The chemical problem at this site is how to cover a patch of hydrophobic helix surface while satisfying the amides and charges around it. The target is an ArsR/SmtB family transcription factor from Thermodesulfobacteriota, and the site mixes cysteine, methionine, leucine and tyrosine with polar, acidic and basic side chains. The binder is a nanobody (VHH).

Target sequence: MEQIDPNKLQKNAKKAAGLLKSMSHPSRLMVLCHLMNGECPVSVLNKAVPLSQSALSQHLASLRDAGLVETRRESQIIHYRLNSEAVADILQVLYRIYCKPKNEEELT

Starting nanobody: EVQLQASGGGLVQAGGSLRLSCAASRSLRTIIRVGWYRQAPGKQRELVASIASDDEKKYPDSVKGRFAISRDNAENTVYLQMNSLKPEDTAVYYCNTEGFLGRQFWGQGTQVTVSS

The predicted pose of the binder on its target:
Amino acid sequence: MEQIDPNKLQKNAKKAAGLLKSMSHPSRLMVLCHLMNGECPVSVLNKAVPLSQSALSQHLASLRDAGLVETRRESQIIHYRLNSEAVADILQVLYRIYCKPKNEEELT
Amino acid sequence: EVQLQASGGGLVQAGGSLRLSCAASRSLRTIIRVGWYRQAPGKQRELVASIASDDEKKYPDSVKGRFAISRDNAENTVYLQMNSLKPEDTAVYYCNTEGFLGRQFWGQGTQVTVSS
Repeated sequence: MEQIDPNKLQKNAKKAAGLLKSMSHPSRLMVLCHLMNGECPVSVLNKAVPLSQSALSQHLASLRDAGLVETRRESQIIHYRLNSEAVADILQVLYRIYCKPKNEEELT
Repeated sequence: EVQLQASGGGLVQAGGSLRLSCAASRSLRTIIRVGWYRQAPGKQRELVASIASDDEKKYPDSVKGRFAISRDNAENTVYLQMNSLKPEDTAVYYCNTEGFLGRQFWGQGTQVTVSS
């Protein structure tokens, strides 16, 4: 078993904390969950998330600046997509903890 | 939008084996659960195996011990190994993914026919 370098652990902890800070808003979590299902135009996200257009744009800009989402232009439509495997892994854990329905185990 | 491509079906004698594959067009990291379902003529579609993102696996009693589900995240592919096949396993087999927020995606079916 390798010993953990304290300086590397501290650097990695700062990196992880930065990622978590970027995600740590209910509206950002909702946006990211929708993007787990595929890329999405801003208009579709705005219908799905209860925010003003300006508030949604601010959250999307912050997520893009953090490198967690990226854009693709199709004519005049801007699509957002998830750009972080770490975010996908974290959302899987959070979804399992908070969103797992009671009768999920039932086979039909 | 997930595209699912199921393959590996065919005709096999009772007692034989088949391995089904389901290739996904998007990373399995973004998918909650992958399932294999089957539908025989005149019957409802039923689950035969599923695997969650944390590798939790589920099987109904009718196939438990005979079928095994597995996945390969690098290839974005889920497999169903079917052993000790019986004529009652004859059906069209479908793969399905459960995405976030209740989204479901289905592949085209692949026919499995088990002759006596």

All structures here are computational predictions, and the outcomes come from scoring their interfaces, not from measurement. Numbering is sequential along each chain and follows no antibody scheme. Every edit is to the binder, and each candidate is built on and compared with the best design so far, the parent sequence.

## Candidate 1: S53Q

With S53Q, in CDR2, the design ranks lower. Binder Ser53 hydrogen-bonds to target Gln92, whereas the glutamine variant cannot be placed with confidence. A longer side chain may overshoot a partner that serine already reaches. The edit is dropped.

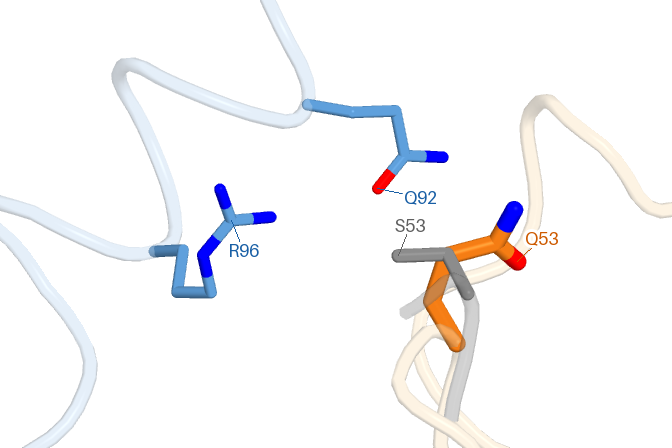
S53Q is shown with the old side chain in gray, the new one in orange, and target Gln92 and Arg96 in blue. Only one of the repeated predictions is pictured each time, with dashes for its possible hydrogen bonds; the text follows the consensus of the predictions, so the two can differ.

## Candidate 2: F100Q

The CDR3 edit F100Q is predicted to bind far worse. Binder Phe100 lies against target Cys33, Met36, Leu91, Gln92 and Tyr95, and its backbone hydrogen-bonds to Asn37. With glutamine, no reliable complex emerges, probably because a flexible amide is a poor substitute for a ring in this largely nonpolar pocket.

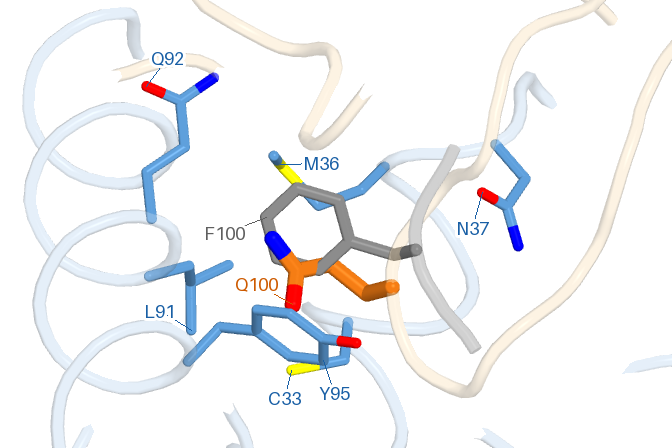
F100Q is shown among target Cys33, Met36, Asn37, Leu91, Gln92 and Tyr95.

## Candidate 3: T30V+L101F

Predicted affinity is much lower for T30V+L101F. In the parent sequence, Thr30 of CDR1 rests on target Met36, while Leu101 of CDR3 touches target Cys33 and His34 and makes a backbone hydrogen bond to Tyr95. The variant's placement is uncertain, so contacts cannot explain the loss or assign it to either edit.

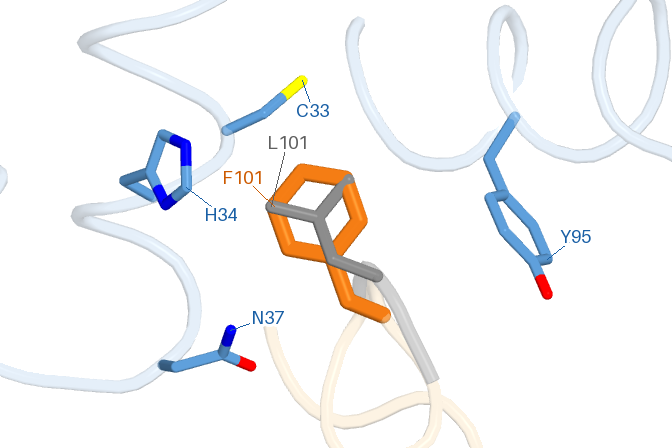
L101F appears beside target Cys33, His34, Asn37 and Tyr95.

## Candidate 4: I31V+D54R+F100N+G102L

I31V+D54R+F100N+G102L ranks far lower, and no dependable binding geometry is found. Asparagine removes the binder's Phe100 ring, echoing candidate 2, and D54R puts a positive charge where aspartate touched target Arg96. Either could hurt, but neither is separated from the edits at binder Ile31, by target Gln92, and binder Gly102, at the edge of target Tyr95.

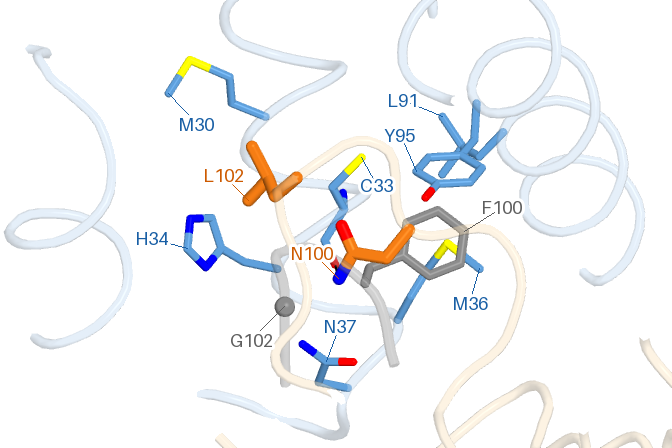
F100N+G102L is drawn with target residues including Cys33, His34, Met36, Leu91 and Tyr95.

## Candidate 5: I32T+L101I+R103S+F105L

By the score, I32T+L101I+R103S+F105L is far inferior. Beforehand, binder Ile32 leans on target Tyr95 and binder Leu101 on target Cys33 and His34. Target Asn37 meets the binder's Arg103 and, faintly, Phe105. Smaller or differently branched side chains may cover these surfaces less well, but the new model is too uncertain to show it.

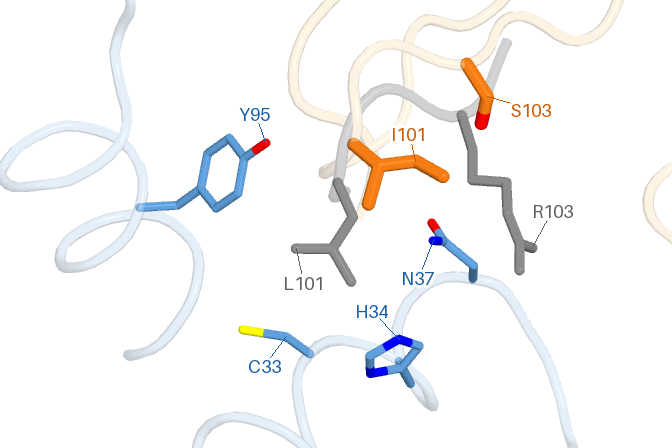
L101I+R103S is laid onto the parent sequence's pose, near target Cys33, His34, Asn37 and Tyr95.

## Candidate 6: I31L

I31L, in CDR1, leaves predicted affinity about the same. Both residues hydrogen-bond to target Gln92 through the binder's backbone, which an exchange of similar aliphatic side chains can preserve. The parent sequence stays as it is.

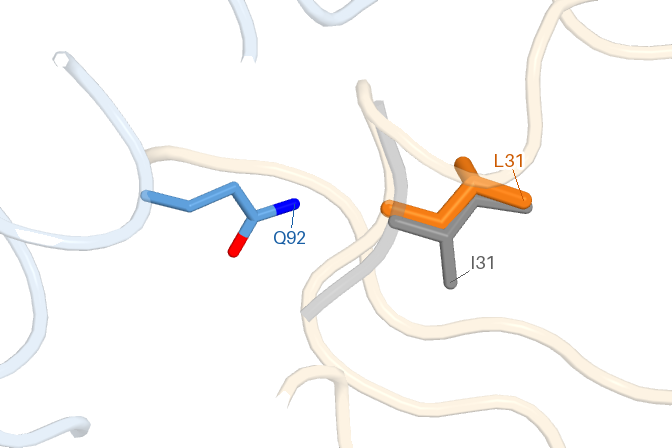
I31L is shown next to target Gln92.

## Candidate 7: G99K

The modelled interface deteriorates sharply with G99K. Binder Gly99 only grazes target Asn37, yet the lysine variant has no convincing placement. Glycine needs little room and allows unusual backbone angles, so it may help CDR3 present the neighbouring Phe100.

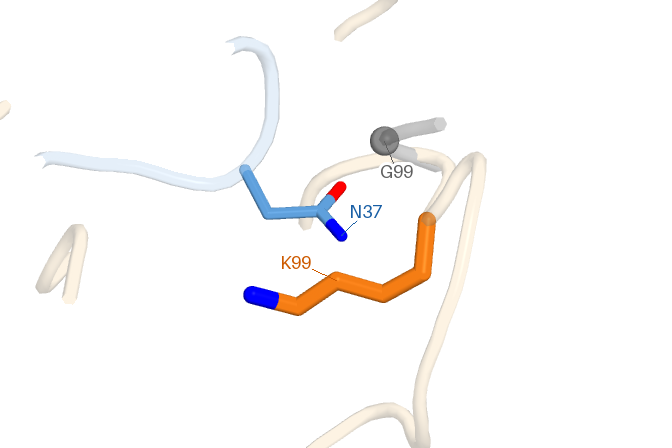
G99K is shown near target Asn37.

## Candidate 8: D54Y+L101F+G102N+F105W

D54Y+L101F+G102N+F105W ranks higher and becomes the parent sequence. Binder Tyr54 keeps the aspartate's contact with target Arg96 and adds Val93. Binder Phe101 reaches target Met30 as well as Cys33 and His34, though the backbone bond to Tyr95 is lost. Binder Trp105 settles against target Asn37, which phenylalanine only brushed.

Meanwhile, binder Asn102 finds no consistent partner, and Phe100 loses touch with target Gln92. Broader aromatic coverage plausibly explains the gain, but no single edit can take the credit.

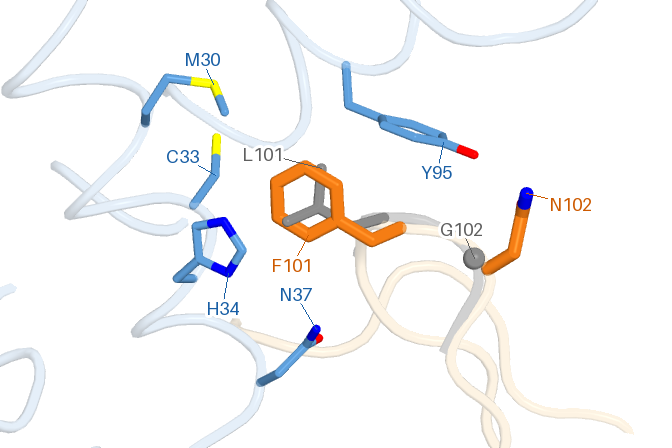
L101F+G102N is shown with target Met30, Cys33, His34, Asn37 and Tyr95.

## Candidate 9: R26Y+R29T+R33H+F101L

R26Y+R29T+R33H+F101L is predicted to bind much worse. In the parent's CDR1, Arg26 hydrogen-bonds to the backbone of target Met36 and Asn37, and Arg29 forms salt bridges with target Glu85 and Asp89. Binder Arg33 is only marginally near target Glu104. The variant gives no trustworthy complex. Losing the arginines' reach and charge is a likely cause, although the ring at binder position 101 goes too.

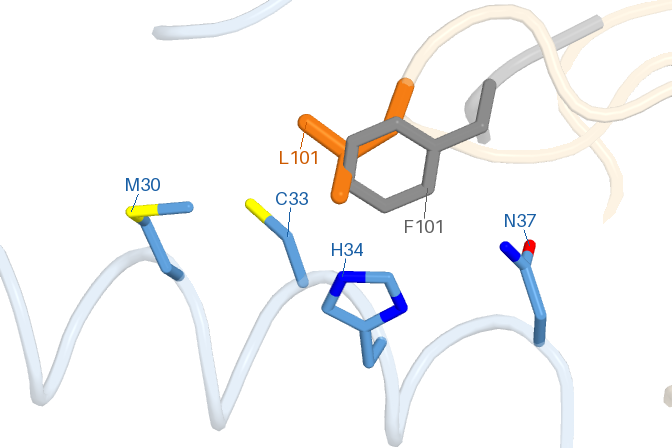
F101L is drawn beside target Met30, Cys33, His34 and Asn37.

## Candidate 10: L28E+R29N+R33Y+E98P

Predicted affinity is far lower with L28E+R29N+R33Y+E98P, and the binding geometry is unresolved. Of the binder residues replaced, only Arg29 has substantial target contacts, and asparagine cannot reproduce its salt bridges. The binder's new Glu28 also brings negative charge toward an acidic patch, and Pro98 could distort CDR3. These explanations cannot be told apart here.

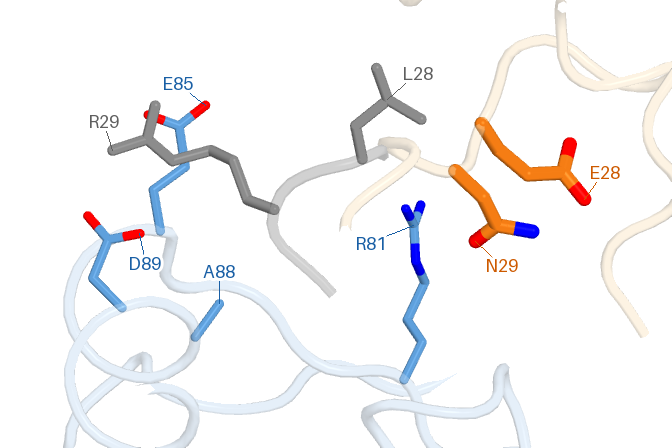
L28E+R29N is overlaid on the parent sequence's pose, with target Arg81, Glu85, Ala88 and Asp89.

## Candidate 11: T30V

On its own, T30V ranks about level and is not adopted. Binder Thr30 here touches target Met36 and hydrogen-bonds to its backbone. Valine, similar in shape but lacking the hydroxyl, keeps only the packing, and binder Arg103 slips off target Asn37. The hydroxyl's bond therefore seems to contribute little overall.

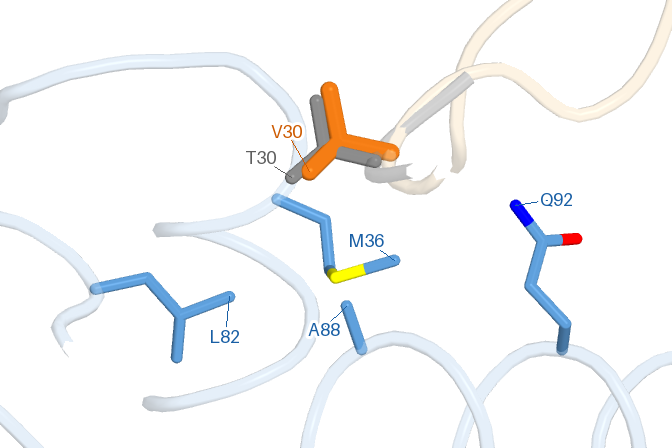
T30V is shown with target Met36, Leu82, Ala88 and Gln92.

## Candidate 12: T30F+Y54T+F100Y+R103L

Under T30F+Y54T+F100Y+R103L, the modelled interface deteriorates severely, leaving no credible arrangement to inspect. Binder Phe30 may crowd target Met36, and binder Tyr100 would bring a hydroxyl to the nonpolar pocket. The set also replaces the ring lying on target Val93 and Arg96 and the arginine lying on target Asn37, so the cause remains open.

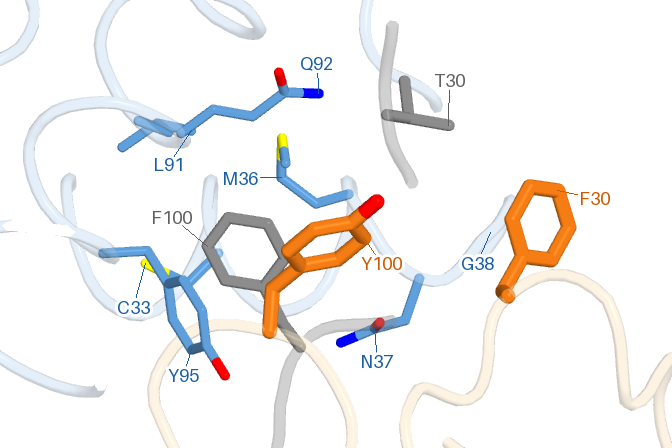
T30F+F100Y appears among target residues including Cys33, Met36, Leu91, Gln92 and Tyr95.

## Candidate 13: T30V+I31F

T30V+I31F is superior by the score, and both edits are carried forward. Binder Val30 stays on target Met36 without threonine's hydrogen bond, binder Phe31 retains the backbone bond to target Gln92, and binder Arg26 stops packing against target Asn37.

Since T30V alone is neutral on the same parent, the gain points to Phe31, by itself or together with valine, though the contacts do not show why. The binder now carries both Val30 and Phe101, the pair that fares so poorly in candidate 3, so their effect appears to depend on the surrounding sequence.

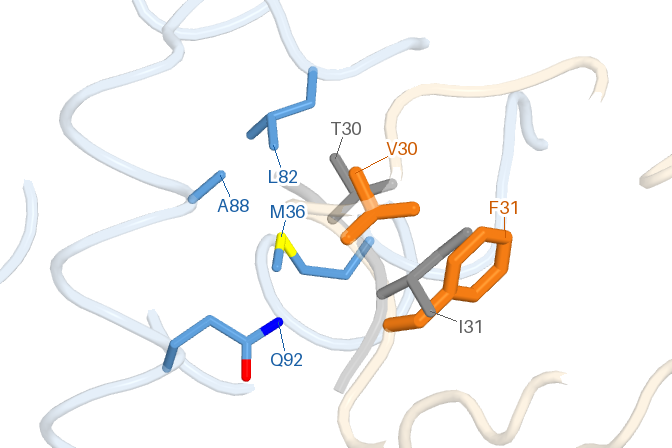
T30V+I31F is drawn near target Met36, Leu82, Ala88 and Gln92.

## Candidate 14: V30T+Y54D+K57T+F101L

V30T+Y54D+K57T+F101L ranks lower. Binder Tyr54 lies along target Arg96 and Lys100, whereas aspartate scarcely reaches Arg96 despite its complementary charge. Binder Leu101 keeps target His34 but gives up Met30 and Cys33.

Binder position 30 still meets target Met36, position 57 has no lasting contact either way, and Phe100 regains target Gln92. Reduced packing at positions 54 and 101 is the likeliest cost.

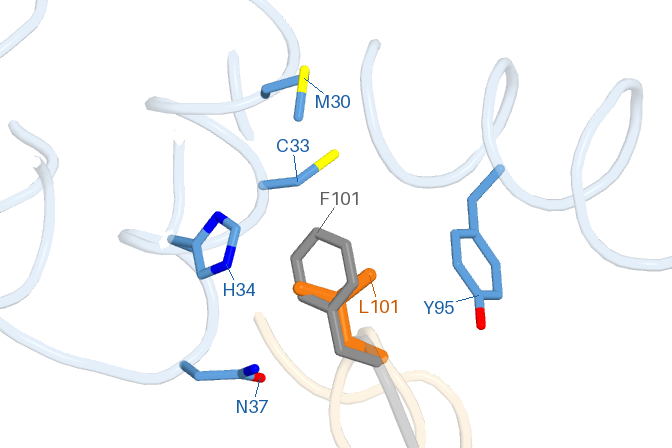
F101L is shown against target Met30, Cys33, His34, Asn37 and Tyr95.

## Candidate 15: I32Y

With I32Y, in CDR1, the modelled interface improves, and the edit joins the parent sequence. Isoleucine touches only target Tyr95, while tyrosine extends across Arg96 and Lys100 too. An aromatic ring with a polar tip plausibly suits these long basic side chains.

Elsewhere, binder Glu98 gains a salt bridge to target Lys100, binder Lys58 meets target Glu106, and binder Phe100 returns to target Gln92. Binder Phe101 loses target Met30. Some of the benefit may come from this wider adjustment.

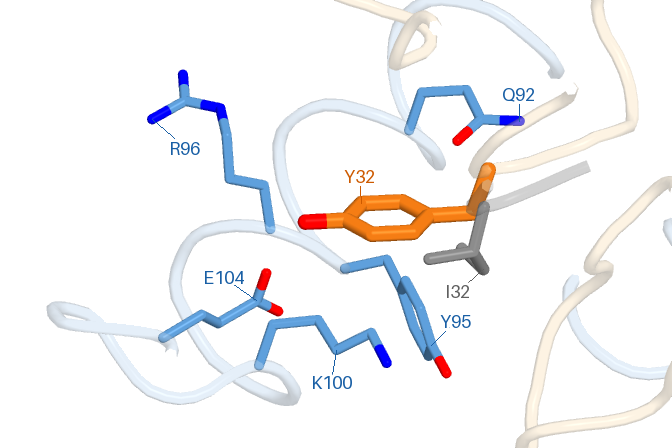
I32Y is shown with target Gln92, Tyr95, Arg96, Lys100 and Glu104.

## Candidate 16: R26Y+S53Q

The pair R26Y+S53Q is predicted to bind far worse. It replaces the side chains that hydrogen-bond to the target's Met36 backbone and to its Gln92, respectively, and the resulting complex is uncertain. S53Q is already unfavorable in candidate 1, so the share due to R26Y is unknown.

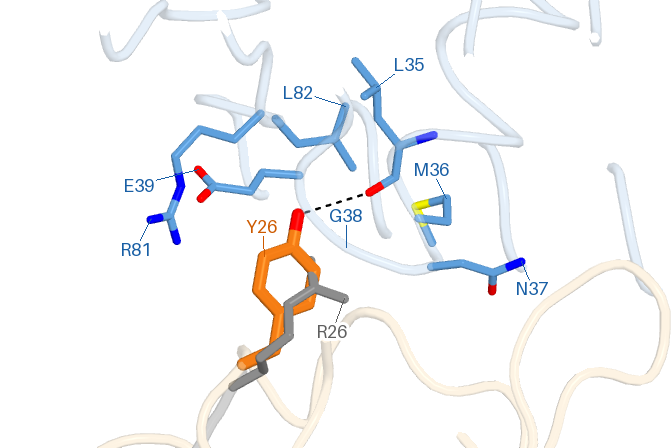
R26Y is drawn near target residues including Leu35, Met36, Asn37 and Gly38.

## Candidate 17: F31Y+Y32S+Y54W+F101Y

F31Y+Y32S+Y54W+F101Y is greatly inferior by the score. Binder Ser32 retains target Tyr95 but loses Arg96 and Lys100. Binder Tyr101 loses target Cys33 while keeping His34 and the backbone bond to Tyr95, and binder Lys58 leaves target Glu106.

Binder Tyr31 preserves the backbone bond to target Gln92, and binder Trp54 adds target Lys100 to Arg96. That addition apparently cannot offset the thinner packing at positions 32 and 101, although no edit is isolated.

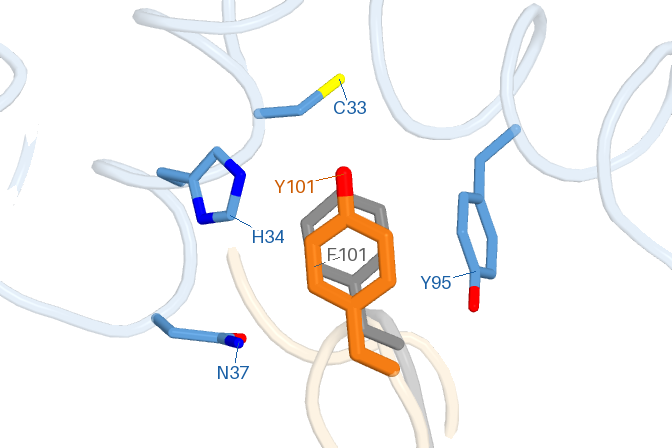
F101Y appears beside target Cys33, His34, Asn37 and Tyr95.

## Candidate 18: V34I+R103K

Predicted affinity is essentially unchanged by V34I+R103K, so neither edit is kept. Binder position 34, in CDR1, makes no persistent target contact with either side chain. In CDR3, Lys103 rests on target Asn37, which arginine only skims, but binder Lys58 loses target Glu106. These small changes may cancel.

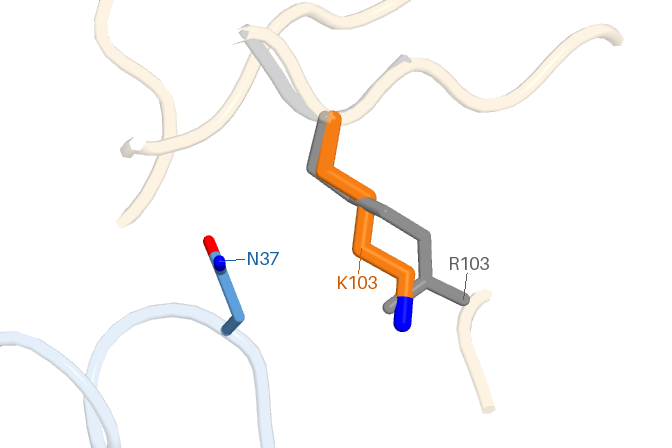
R103K is shown next to target Asn37.

## What the target wants

The best design overall is candidate 15, which carries T30V+I31F+I32Y+D54Y+L101F+G102N+F105W. It ranks far higher than the starting nanobody, and its interface is predicted with moderate confidence.

Final nanobody: EVQLQASGGGLVQAGGSLRLSCAASRSLRVFYRVGWYRQAPGKQRELVASIASYDEKKYPDSVKGRFAISRDNAENTVYLQMNSLKPEDTAVYYCNTEGFFNRQWWGQGTQVTVSS

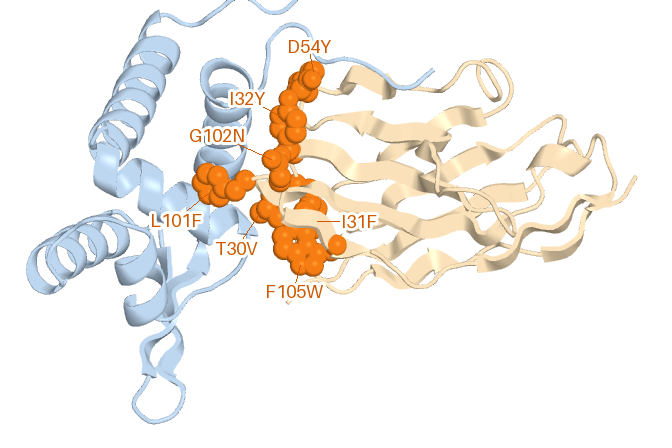
The whole final complex shows the target in pale blue and the binder in pale orange, with side chains that differ from the start as orange spheres.

The predictions favor an aromatic centre in CDR3. Binder Phe100 occupies the pocket lined by target Cys33, Met36, Leu91 and Tyr95, and binder Phe101, given suitable accompanying edits, covers target Cys33 and His34. The clearest single gain is binder Tyr32, spanning target Tyr95, Arg96 and Lys100. The binder's Phe31, Tyr54 and Trp105 are favored as parts of combinations, while position 30 accepts threonine or valine in the later designs.

Around that centre, the favored designs keep their polar partners. Binder Arg29 pairs with target Glu85 and Asp89, and binder Arg26 reaches the target's Met36 backbone. The binder's small Ser53 and CDR1 backbone engage target Gln92. In the final model, binder Glu98 and Lys58 also form salt bridges with target Lys100 and Glu106, respectively.

The predictions argue against an amide side chain at binder position 100, lysine in place of Gly99, and glutamine at position 53. On the less direct evidence of combined edits, they also disfavor removing the CDR1 arginines or trading the rings at positions 32, 54 and 101 for smaller side chains.